The target was VapC, a bacterial ribonuclease of the kind that serves as the toxin in toxin–antitoxin systems. The site on it combined helices, strands and loops, with nonpolar side chains, charged groups and exposed backbone.

Target sequence: MKLLLDTHIWIWSVADPKRLSRRVASALRSGRNELWLSPISVWEVLVLVEKGTLRPDRPAEEWVKAALEAPGTLRDAPLTREVAVQSRRIALPHEDPADRFIAATALVHGLTLVTADERLLAVRGLPTLPNR

The starting design was a minibinder of 93 residues: SDEGLPPEEKEKRKAIRQYLHYYVMAKMSALNEKGVGKLPEEEQYKELMKEVEKDEEEIKKELDDVTKEDIKYFVKKILYAYLANKPFSMTIN

Structure prediction before any mutation:
């Protein structure tokens, strides 16, 4: 499978792995699976640190660099014009630009979105791997 | 170094690194809840290796042609990088 980690799955995989379900933890370990991350998740971490929602124990950019590099296997899922257009077509119950871009990234690049967010899991036609 | 390795060998090493990275993150998270993170680093390694020995057959099943010595090498390298870079800590609220 080609797995796109949503922002919280990525953070948990690095900082709080006990929040990952057994199925998700197994999927992330498996070398049969490609692991992808959106630049929007990087941006989202930086915003959440600025807001005080996330409190890393070092400067946010240093934390991000270490988190991206440590596994050595995360692929960049590019934020293209097609992703931007698709982000406005997704039927989500509430406006969250990051969620729209991440879900659109999965659709455009043919990725399976790993998420715990029930709103994203409910999106019709979006391939998902739930963290339950 | 991976430089100069055949493509098939590079993919094998990538699969080993991916598996053992997320394995070590999960096991250390569980061990730290039991207070292992307060121990000296060598004792943390010994506790982690107890978990690795329990799981050796599963690891070898998932990672074709991996040796016990390869597992030990990568686990140690990943653990000490993790301990040196404790900045993977994140308070979420």
């Amino acid at each position: 499978m080609k797995l796109l980690l949503d922002t919280h799955i990525w953070i948990w995989s690095v900082a709080d792995p006990k929040r990952l379900s057994r199925r998700v933890a197994s999927a992330l370990r498996s070398g049969r699976n490609e692991l992808w991350l959106s630049p929007i998740s990087v941006w989202e971490v930086l915003v959440l640190v600025e807001k005080g929602t996330l409190r890393p124990d070092r400067p946010a950019e240093e934390w991000v660099k270490a988190a991206l590099e440590a596994p050595g296997t995360l692929r960049d899922a590019p934020l293209t014009r097609e992703v931007a257009v698709q982000s406005r077509r997704i039927a989500l119950p509430h406006e969250d630009p990051a969620d729209r871009f991440i879900a659109a990234t999965a659709l455009v690049h043919g990725l399976t979105l790993v998420t715990a967010d029930e709103r994203l899991l409910a999106v019709r036609g979006l391939p998902t791997l739930p963290n339950r | 170094s991976d430089e100069g390795l055949p493509p098939e060998e590079k993919e094998k090493r990538k699969a080993i690194r991916q598996y053992l990275h997320y394995y070590v993150m999960a096991k250390m998270s569980a061990l730290n809840e039991k207070g292992v993170g307060k121990l000296p680093e060598e004792e943390q390694y010994k506790e982690l290796m107890k978990e690795v020995e329990k799981d050796e057959e599963e690891i070898k099943k998932e990672l074709d042609d991996v040796t016990k010595e390869d597992i030990k090498y990568f686990v140690k390298k990943i653990l000490y990088a993790y301990l040196a870079n404790k900045p993977f800590s994140m308070t979420i609220n």

Nothing here was measured: every structure and every effect on binding was predicted by computation.

In the starting model, the binder's first helix placed Gln18, His21 and Tyr22 against the target surface around Leu28, Leu35 and Pro71. A binder loop carrying Phe88 and Ser89 led into a short strand, which paired with the target's backbone around Arg55. A script chose the mutations, and each mutant was built on the running best and compared with it.

## Mutant 1: positions 21 and 23

With p.His21Glu and p.Tyr23Gly, computed binding went down sharply. In the first helix, His21 had rested on target Ala70 and Pro71, while Tyr23 only grazed target Arg29. The mutant could not be placed reliably on the target. A charge beside nonpolar residues and a helix-loosening glycine were both plausible causes.

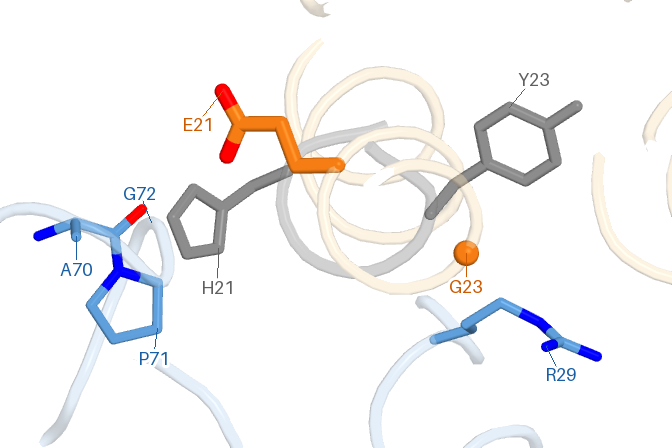
Close-up of p.His21Glu and p.Tyr23Gly, with old side chains gray, new ones orange, and target Arg29, Ala70, Pro71 and Gly72 blue. Dashes in these pictures mark polar contacts in a single prediction; a bond that most other predictions lack is treated as absent in the text.

## Mutant 2: positions 18 and 90

The pair p.Gln18Thr and p.Met90Glu was expected to reduce affinity greatly. Gln18 had hydrogen-bonded to the backbone of target Leu28, Ser30 and Asn33, and Met90, in the strand, had lain against target Leu54, Arg55, Pro56 and Trp63. No dependable complex emerged. Threonine may have been too short for those bonds, and glutamate too polar to replace methionine.

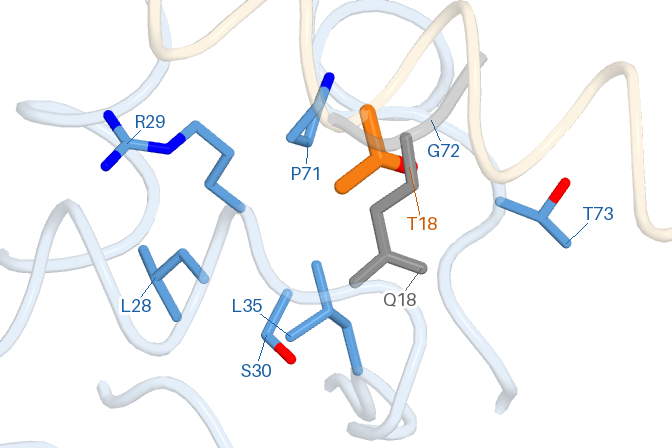
The mutation p.Gln18Thr near target Leu28, Ser30 and Leu35.

## Mutant 3: positions 14 and 19

For p.Lys14Val with p.Tyr19Asp, the predicted effect was strongly negative. On the first helix, Lys14 had touched target Thr73 near the like charge of Arg75, and Tyr19 had leaned on target Arg29. The mutant's binding mode was uncertain. Any relief from charge repulsion was apparently outweighed, perhaps by lost packing or a less stable helix.

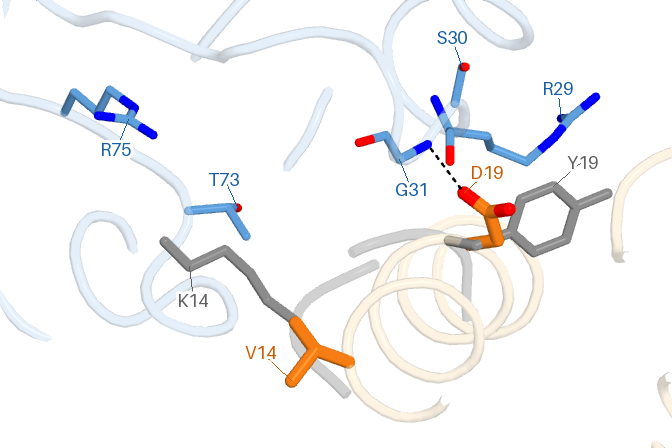
The mutations p.Lys14Val and p.Tyr19Asp with target Arg29, Thr73 and Arg75.

## Mutant 4: positions 29 and 89

Together, p.Ser29Phe and p.Ser89His were predicted to be harmful. Ser29, in the first helix, had touched target Pro17, and phenylalanine also reached target Asp16 and Lys18. His89 stayed against target Asp57, but the loop's backbone hydrogen bond to target Trp63 was gone. The wider contact brought no net gain, possibly because it set a nonpolar ring among charges.

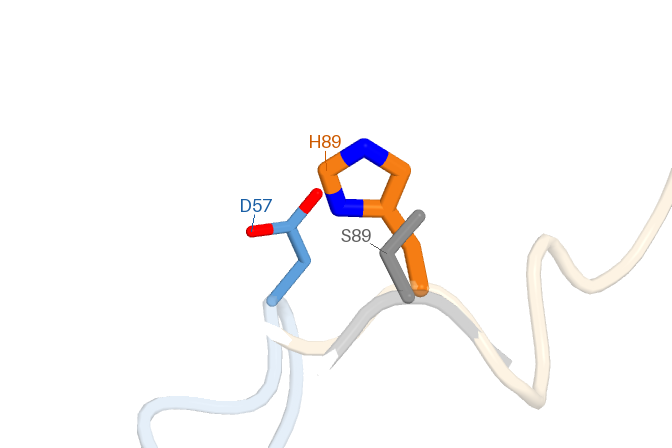
The mutation p.Ser89His beside target Asp57.

## Mutant 5: positions 19 and 89

Combining p.Tyr19Asp with p.Ser89Gly sent computed binding far down. The original residues had contacted target Arg29 and Asp57, respectively, and the mutant had no trustworthy placement. Aspartate removed an aromatic surface and glycine probably loosened the loop, but their separate costs were unknown.

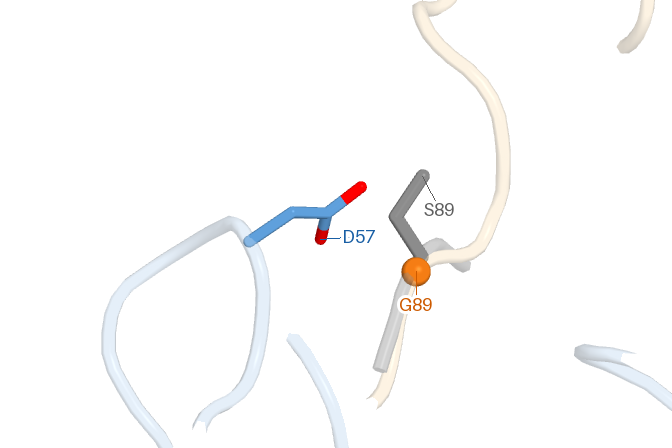
Target Asp57 and the mutation p.Ser89Gly.

## Mutant 6: position 22

On its own, p.Tyr22Leu was expected to reduce affinity severely. Tyr22 had nestled among target Ser13, Leu28, Arg29, Leu35 and Pro71, and with leucine the binder found no convincing position. This suggested that hydrophobicity alone was insufficient, and that the reach or shape of tyrosine mattered.

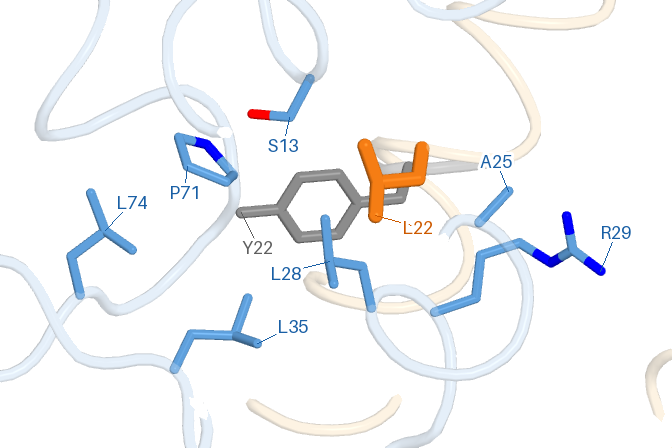
The mutation p.Tyr22Leu among target Ser13, Leu28, Arg29, Leu35 and Pro71.

## Mutant 7: positions 22 and 91

The predicted effect of p.Tyr22Met with p.Thr91Asp was negative. Met22 kept target Leu28 and Arg29 and added Ala25, but left Ser13, Leu35 and Pro71. In the strand, residue 91 changed its backbone partner from target Arg55 to Thr53. The binder as a whole shifted: His21 gained hydrogen bonds to the target's backbone, while the loop lost contacts with target Val14 and Trp63. Either mutation could have driven the rearrangement.

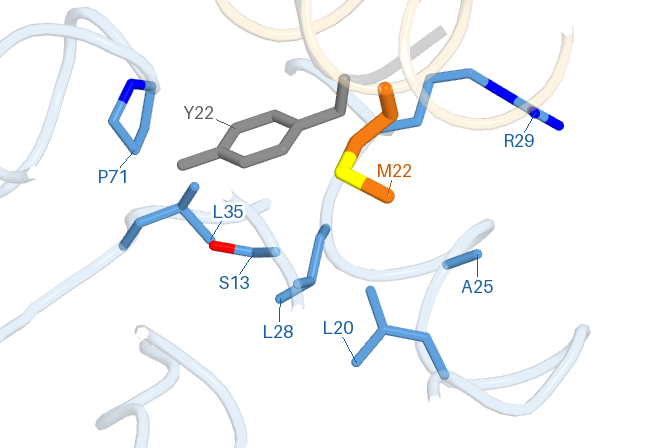
The mutation p.Tyr22Met with target Ser13, Ala25, Leu28 and Arg29.

## Mutant 8: positions 18 and 87

The mutations p.Gln18Trp and p.Pro87His were predicted to be very harmful. Gln18 had bonded to the target's backbone, whereas Pro87, in the loop, only skimmed target Asp57 and Arg58. No reliable arrangement was found. Bulky tryptophan probably could not reproduce the glutamine's bonds, although an altered loop may have contributed.

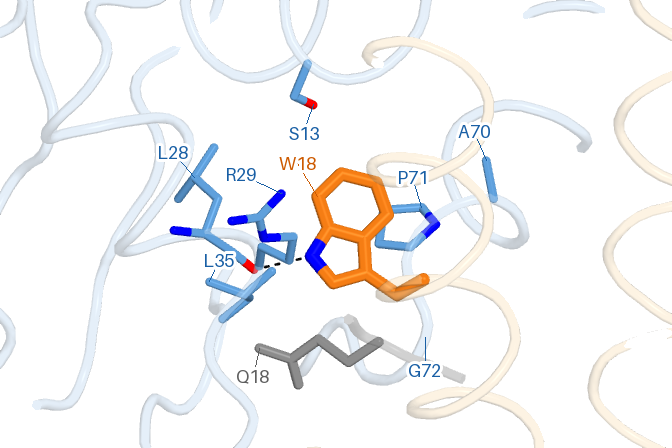
The mutation p.Gln18Trp near target Leu28, Leu35 and Pro71.

## Mutant 9: positions 26 and 89

After p.Ala26Leu and p.Ser89Gln, computed binding went down. Ala26, in the first helix, had scarcely reached target Pro17, while leucine pressed against target Pro17 and Ala25. Gln89 retained hydrogen bonds to target Asp57 and Trp63. These contacts did not explain the decline.

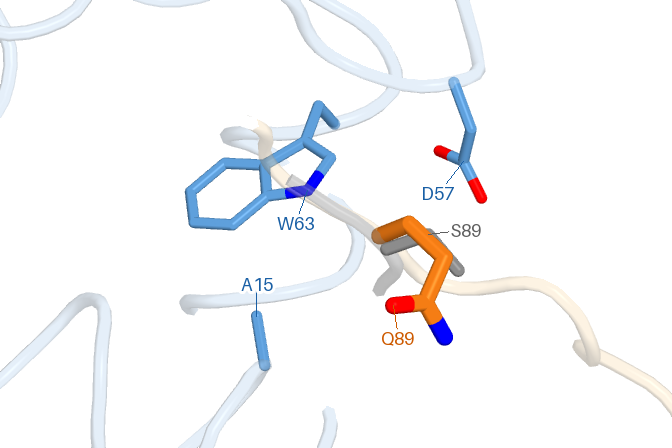
The mutation p.Ser89Gln with target Ala15, Asp57 and Trp63.

## Mutant 10: position 88

The single mutation p.Phe88His was expected to enhance affinity, and this mutant became the running best. Phe88 had lain on target Val14, Ala66 and Ala70, whereas histidine only brushed target Val14 and Ala15. Binder Met90 gained contact with target Ala15, and binder Ser89 lost its backbone bond to target Trp63. The contacts offered no simple explanation, though a smaller, more polar ring may have let the loop and strand settle differently.

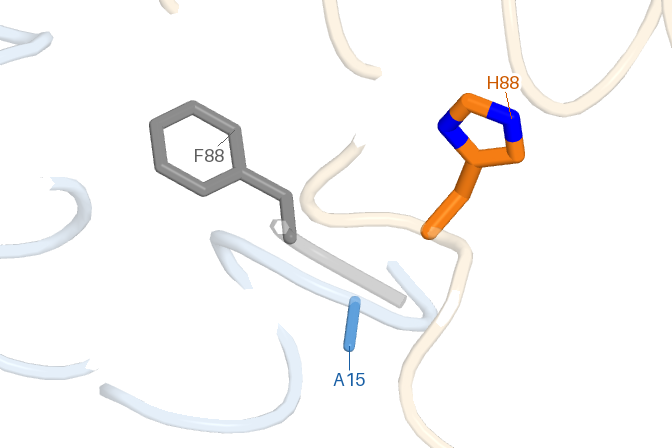
The mutation p.Phe88His near target Ala15, with the old binder laid onto the new pose.

## Mutant 11: positions 22 and 92

Introducing p.Tyr22Trp and p.Ile92Tyr had a large negative predicted effect. Tyr22 had fitted against target Leu28, Leu35 and their neighbours, and Ile92, in the strand, against target Leu54. The resulting complex was too uncertain to interpret. Both replacements were larger, so crowding at either position was possible.

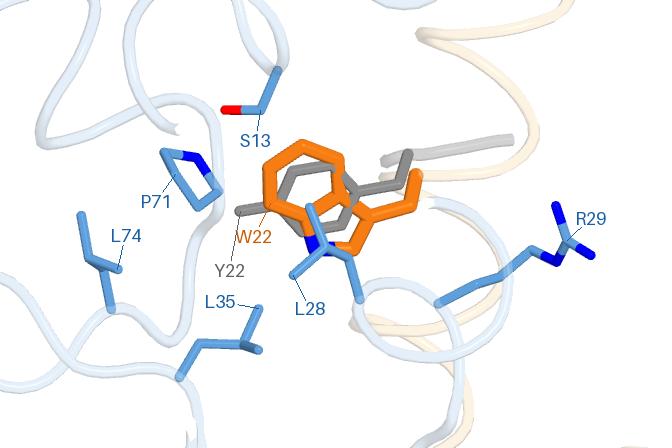
The mutation p.Tyr22Trp among target Ser13, Leu28, Leu35 and Pro71.

## Mutant 12: positions 15 and 89

With p.Ala15Arg and p.Ser89Arg, computed binding went up. In the first helix, Arg15 lay against target Gly31, which alanine had hardly reached. Arg89 kept the backbone hydrogen bond and packing with target Asp57 and added a salt bridge to it. That charge pairing was a plausible source of the gain, although neither mutation was tested alone. Both joined His88 in the running best.

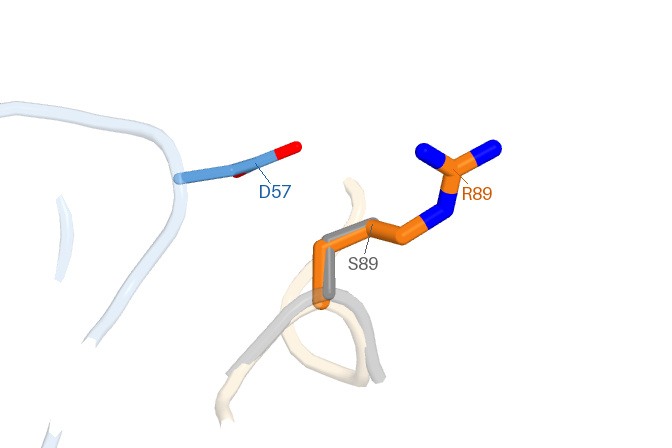
The mutation p.Ser89Arg beside target Asp57.

## Mutant 13: positions 18 and 29

The combination of p.Gln18Ser and p.Ser29Trp was predicted to be highly harmful. Gln18 had bonded to the backbone around target Ser30, and binder Ser29 had touched target Pro17. The mutant lacked a well-defined binding mode. Serine was probably too short to replace glutamine, and tryptophan may have been too bulky at position 29.

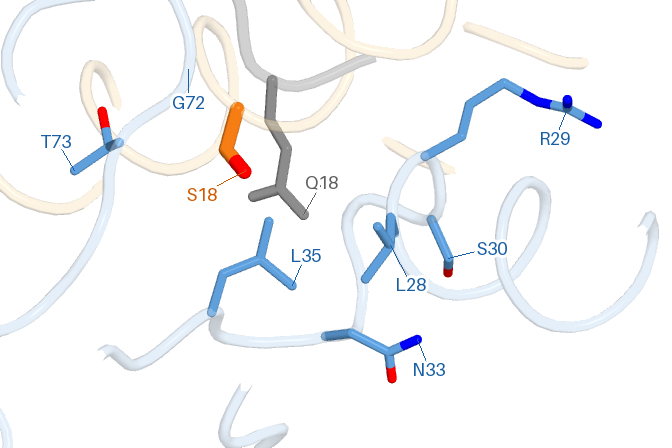
The mutation p.Gln18Ser with target Leu28, Ser30, Asn33 and Leu35.

## Mutant 14: positions 19 and 93

The pair p.Tyr19Phe and p.Asn93Gln was predicted to be harmless but no real help, so the running best stayed. Phe19 rested on target Arg29 as tyrosine had, suggesting that the hydroxyl was dispensable. At the chain's end, Gln93 lost a hydrogen bond to target Gly52 but kept the backbone pairing with target Thr53, which needs no particular side-chain group.

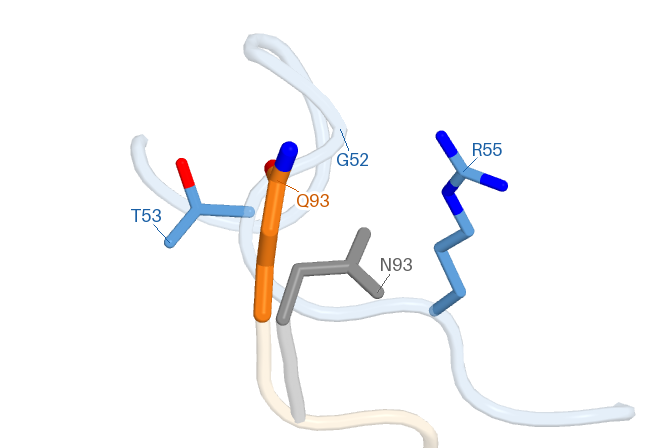
The mutation p.Asn93Gln near target Gly52, Thr53 and Arg55.

## Mutant 15: position 88

The reversion p.His88Phe drove computed binding steeply down. Where histidine had made only glancing contact, phenylalanine covered target Val14, Ala66, Ala67 and Ala70. However, binder Asn85 lost target Ala66, binder Pro87 lost target Val14, and the salt bridge from binder Arg89 to target Asp57 broke. The ring seemed to gain its contacts at its neighbours' expense, and His88 was kept.

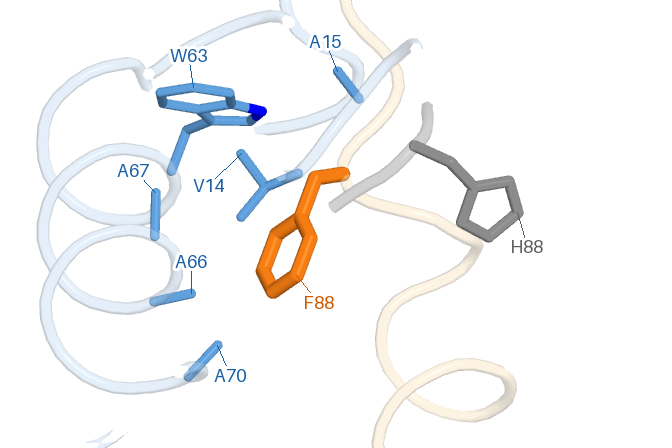
The mutation p.His88Phe with target Val14, Ala66, Ala67 and Ala70.

## Mutant 16: positions 18 and 26

Making p.Gln18Thr with p.Ala26Met was expected to reduce affinity greatly. Gln18 had supplied hydrogen bonds to the target's backbone, while Ala26 lay at the fringe near target Pro17. No credible complex was obtained. Every mutant lacking Gln18 had now fared this way, which pointed to its importance, though each carried a second mutation.

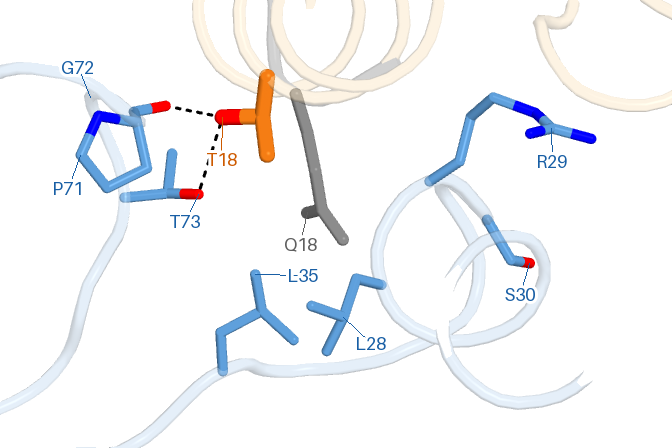
The mutation p.Gln18Thr with target Leu28, Ser30, Leu35 and Thr73.

## Mutant 17: position 21

For p.His21Ile, the predicted effect was negative. Histidine had touched target Ala70 and Pro71, but isoleucine kept only Pro71. Nearby, binder Gln18 lost target Leu35 and binder Tyr22 lost target Ser13, while binder Lys14 and Glu33 approached like charges on the target. A branched side chain may have seated the helix less well than a flat ring.

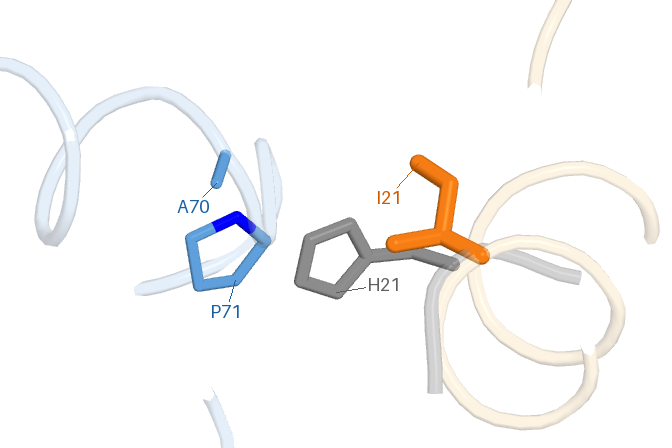
The mutation p.His21Ile beside target Ala70 and Pro71.

## Mutant 18: positions 29 and 84

With p.Ser29Asn and p.Ala84Arg, computed binding was essentially unchanged, and neither was carried forward. Asn29 kept the contact with target Pro17 and added a hydrogen bond to the backbone of target Lys18. Residue 84, in the third helix, remained at the edge of target Arg58. The new bond may merely have replaced one to water.

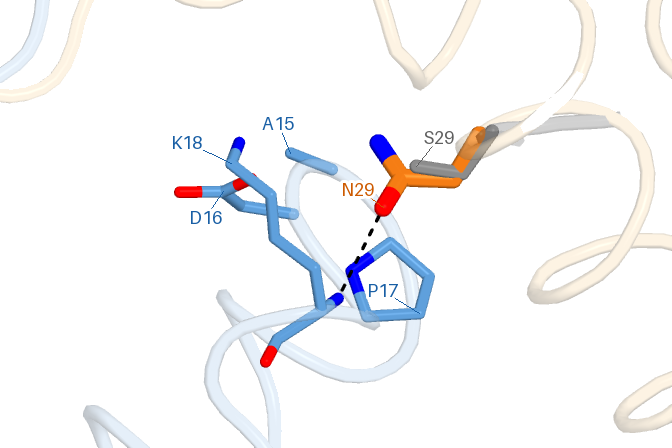
The mutation p.Ser29Asn near target Asp16, Pro17 and Lys18.

## Mutant 19: positions 21 and 87

Together, p.His21Phe and p.Pro87Leu were predicted to be helpful, and both were kept. Phe21 retained target Ala70 and Pro71 and also reached Val14. Leu87 preserved the contact with target Val14 and the backbone bond to Trp63, while adding target Ala66 and Ala67. Binder Met25 now met target Val14 too, and binder Asn85 gained a hydrogen bond to target Arg58. Helix and loop appeared to cover one nonpolar patch more fully, though the credit could not be divided.

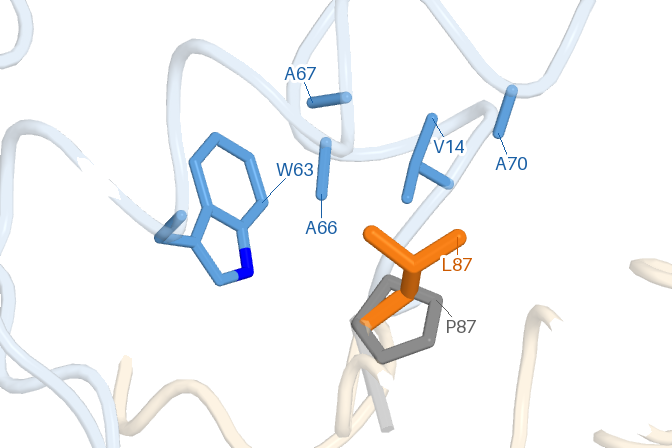
The mutation p.Pro87Leu with target Val14, Trp63, Ala66 and Ala67.

## What the target wanted

Mutant 19 was the overall best, with predicted binding far better than that of the starting design. It carried p.Ala15Arg, p.His21Phe, p.Pro87Leu, p.Phe88His and p.Ser89Arg.

Final sequence: SDEGLPPEEKEKRKRIRQYLFYYVMAKMSALNEKGVGKLPEEEQYKELMKEVEKDEEEIKKELDDVTKEDIKYFVKKILYAYLANKLHRMTIN

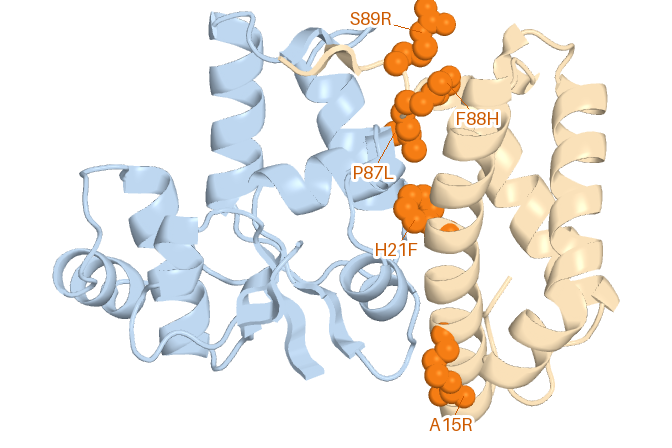
The whole final complex, with the target pale blue, the binder pale orange, and side chains that differ from the start as orange spheres.

On the binder's first helix, the predictions favored glutamine at 18 to reach the target's backbone, tyrosine at 22 against target Leu28 and Leu35, and an aromatic ring at 19 over target Arg29. A flat ring suited position 21, and the best design paired phenylalanine there with leucine at 87 around target Val14.

In the loop, they favored histidine at 88 and, alongside Arg15 on the helix, arginine at 89 facing target Asp57. The best design also retained nonpolar Met90 and Ile92 against target Leu54, and backbone pairing from residues 91 and 93 to target Arg55 and Thr53.

The predictions argued against leucine at 22, isoleucine at 21 and phenylalanine at 88. Less directly, through paired mutations, they disfavored replacing Gln18, putting acidic residues at 19, 21, 90 or 91, and adding large nonpolar side chains at 26 or 29. Extra contact at one position was no guarantee of better predicted binding, especially when neighbouring residues lost their own.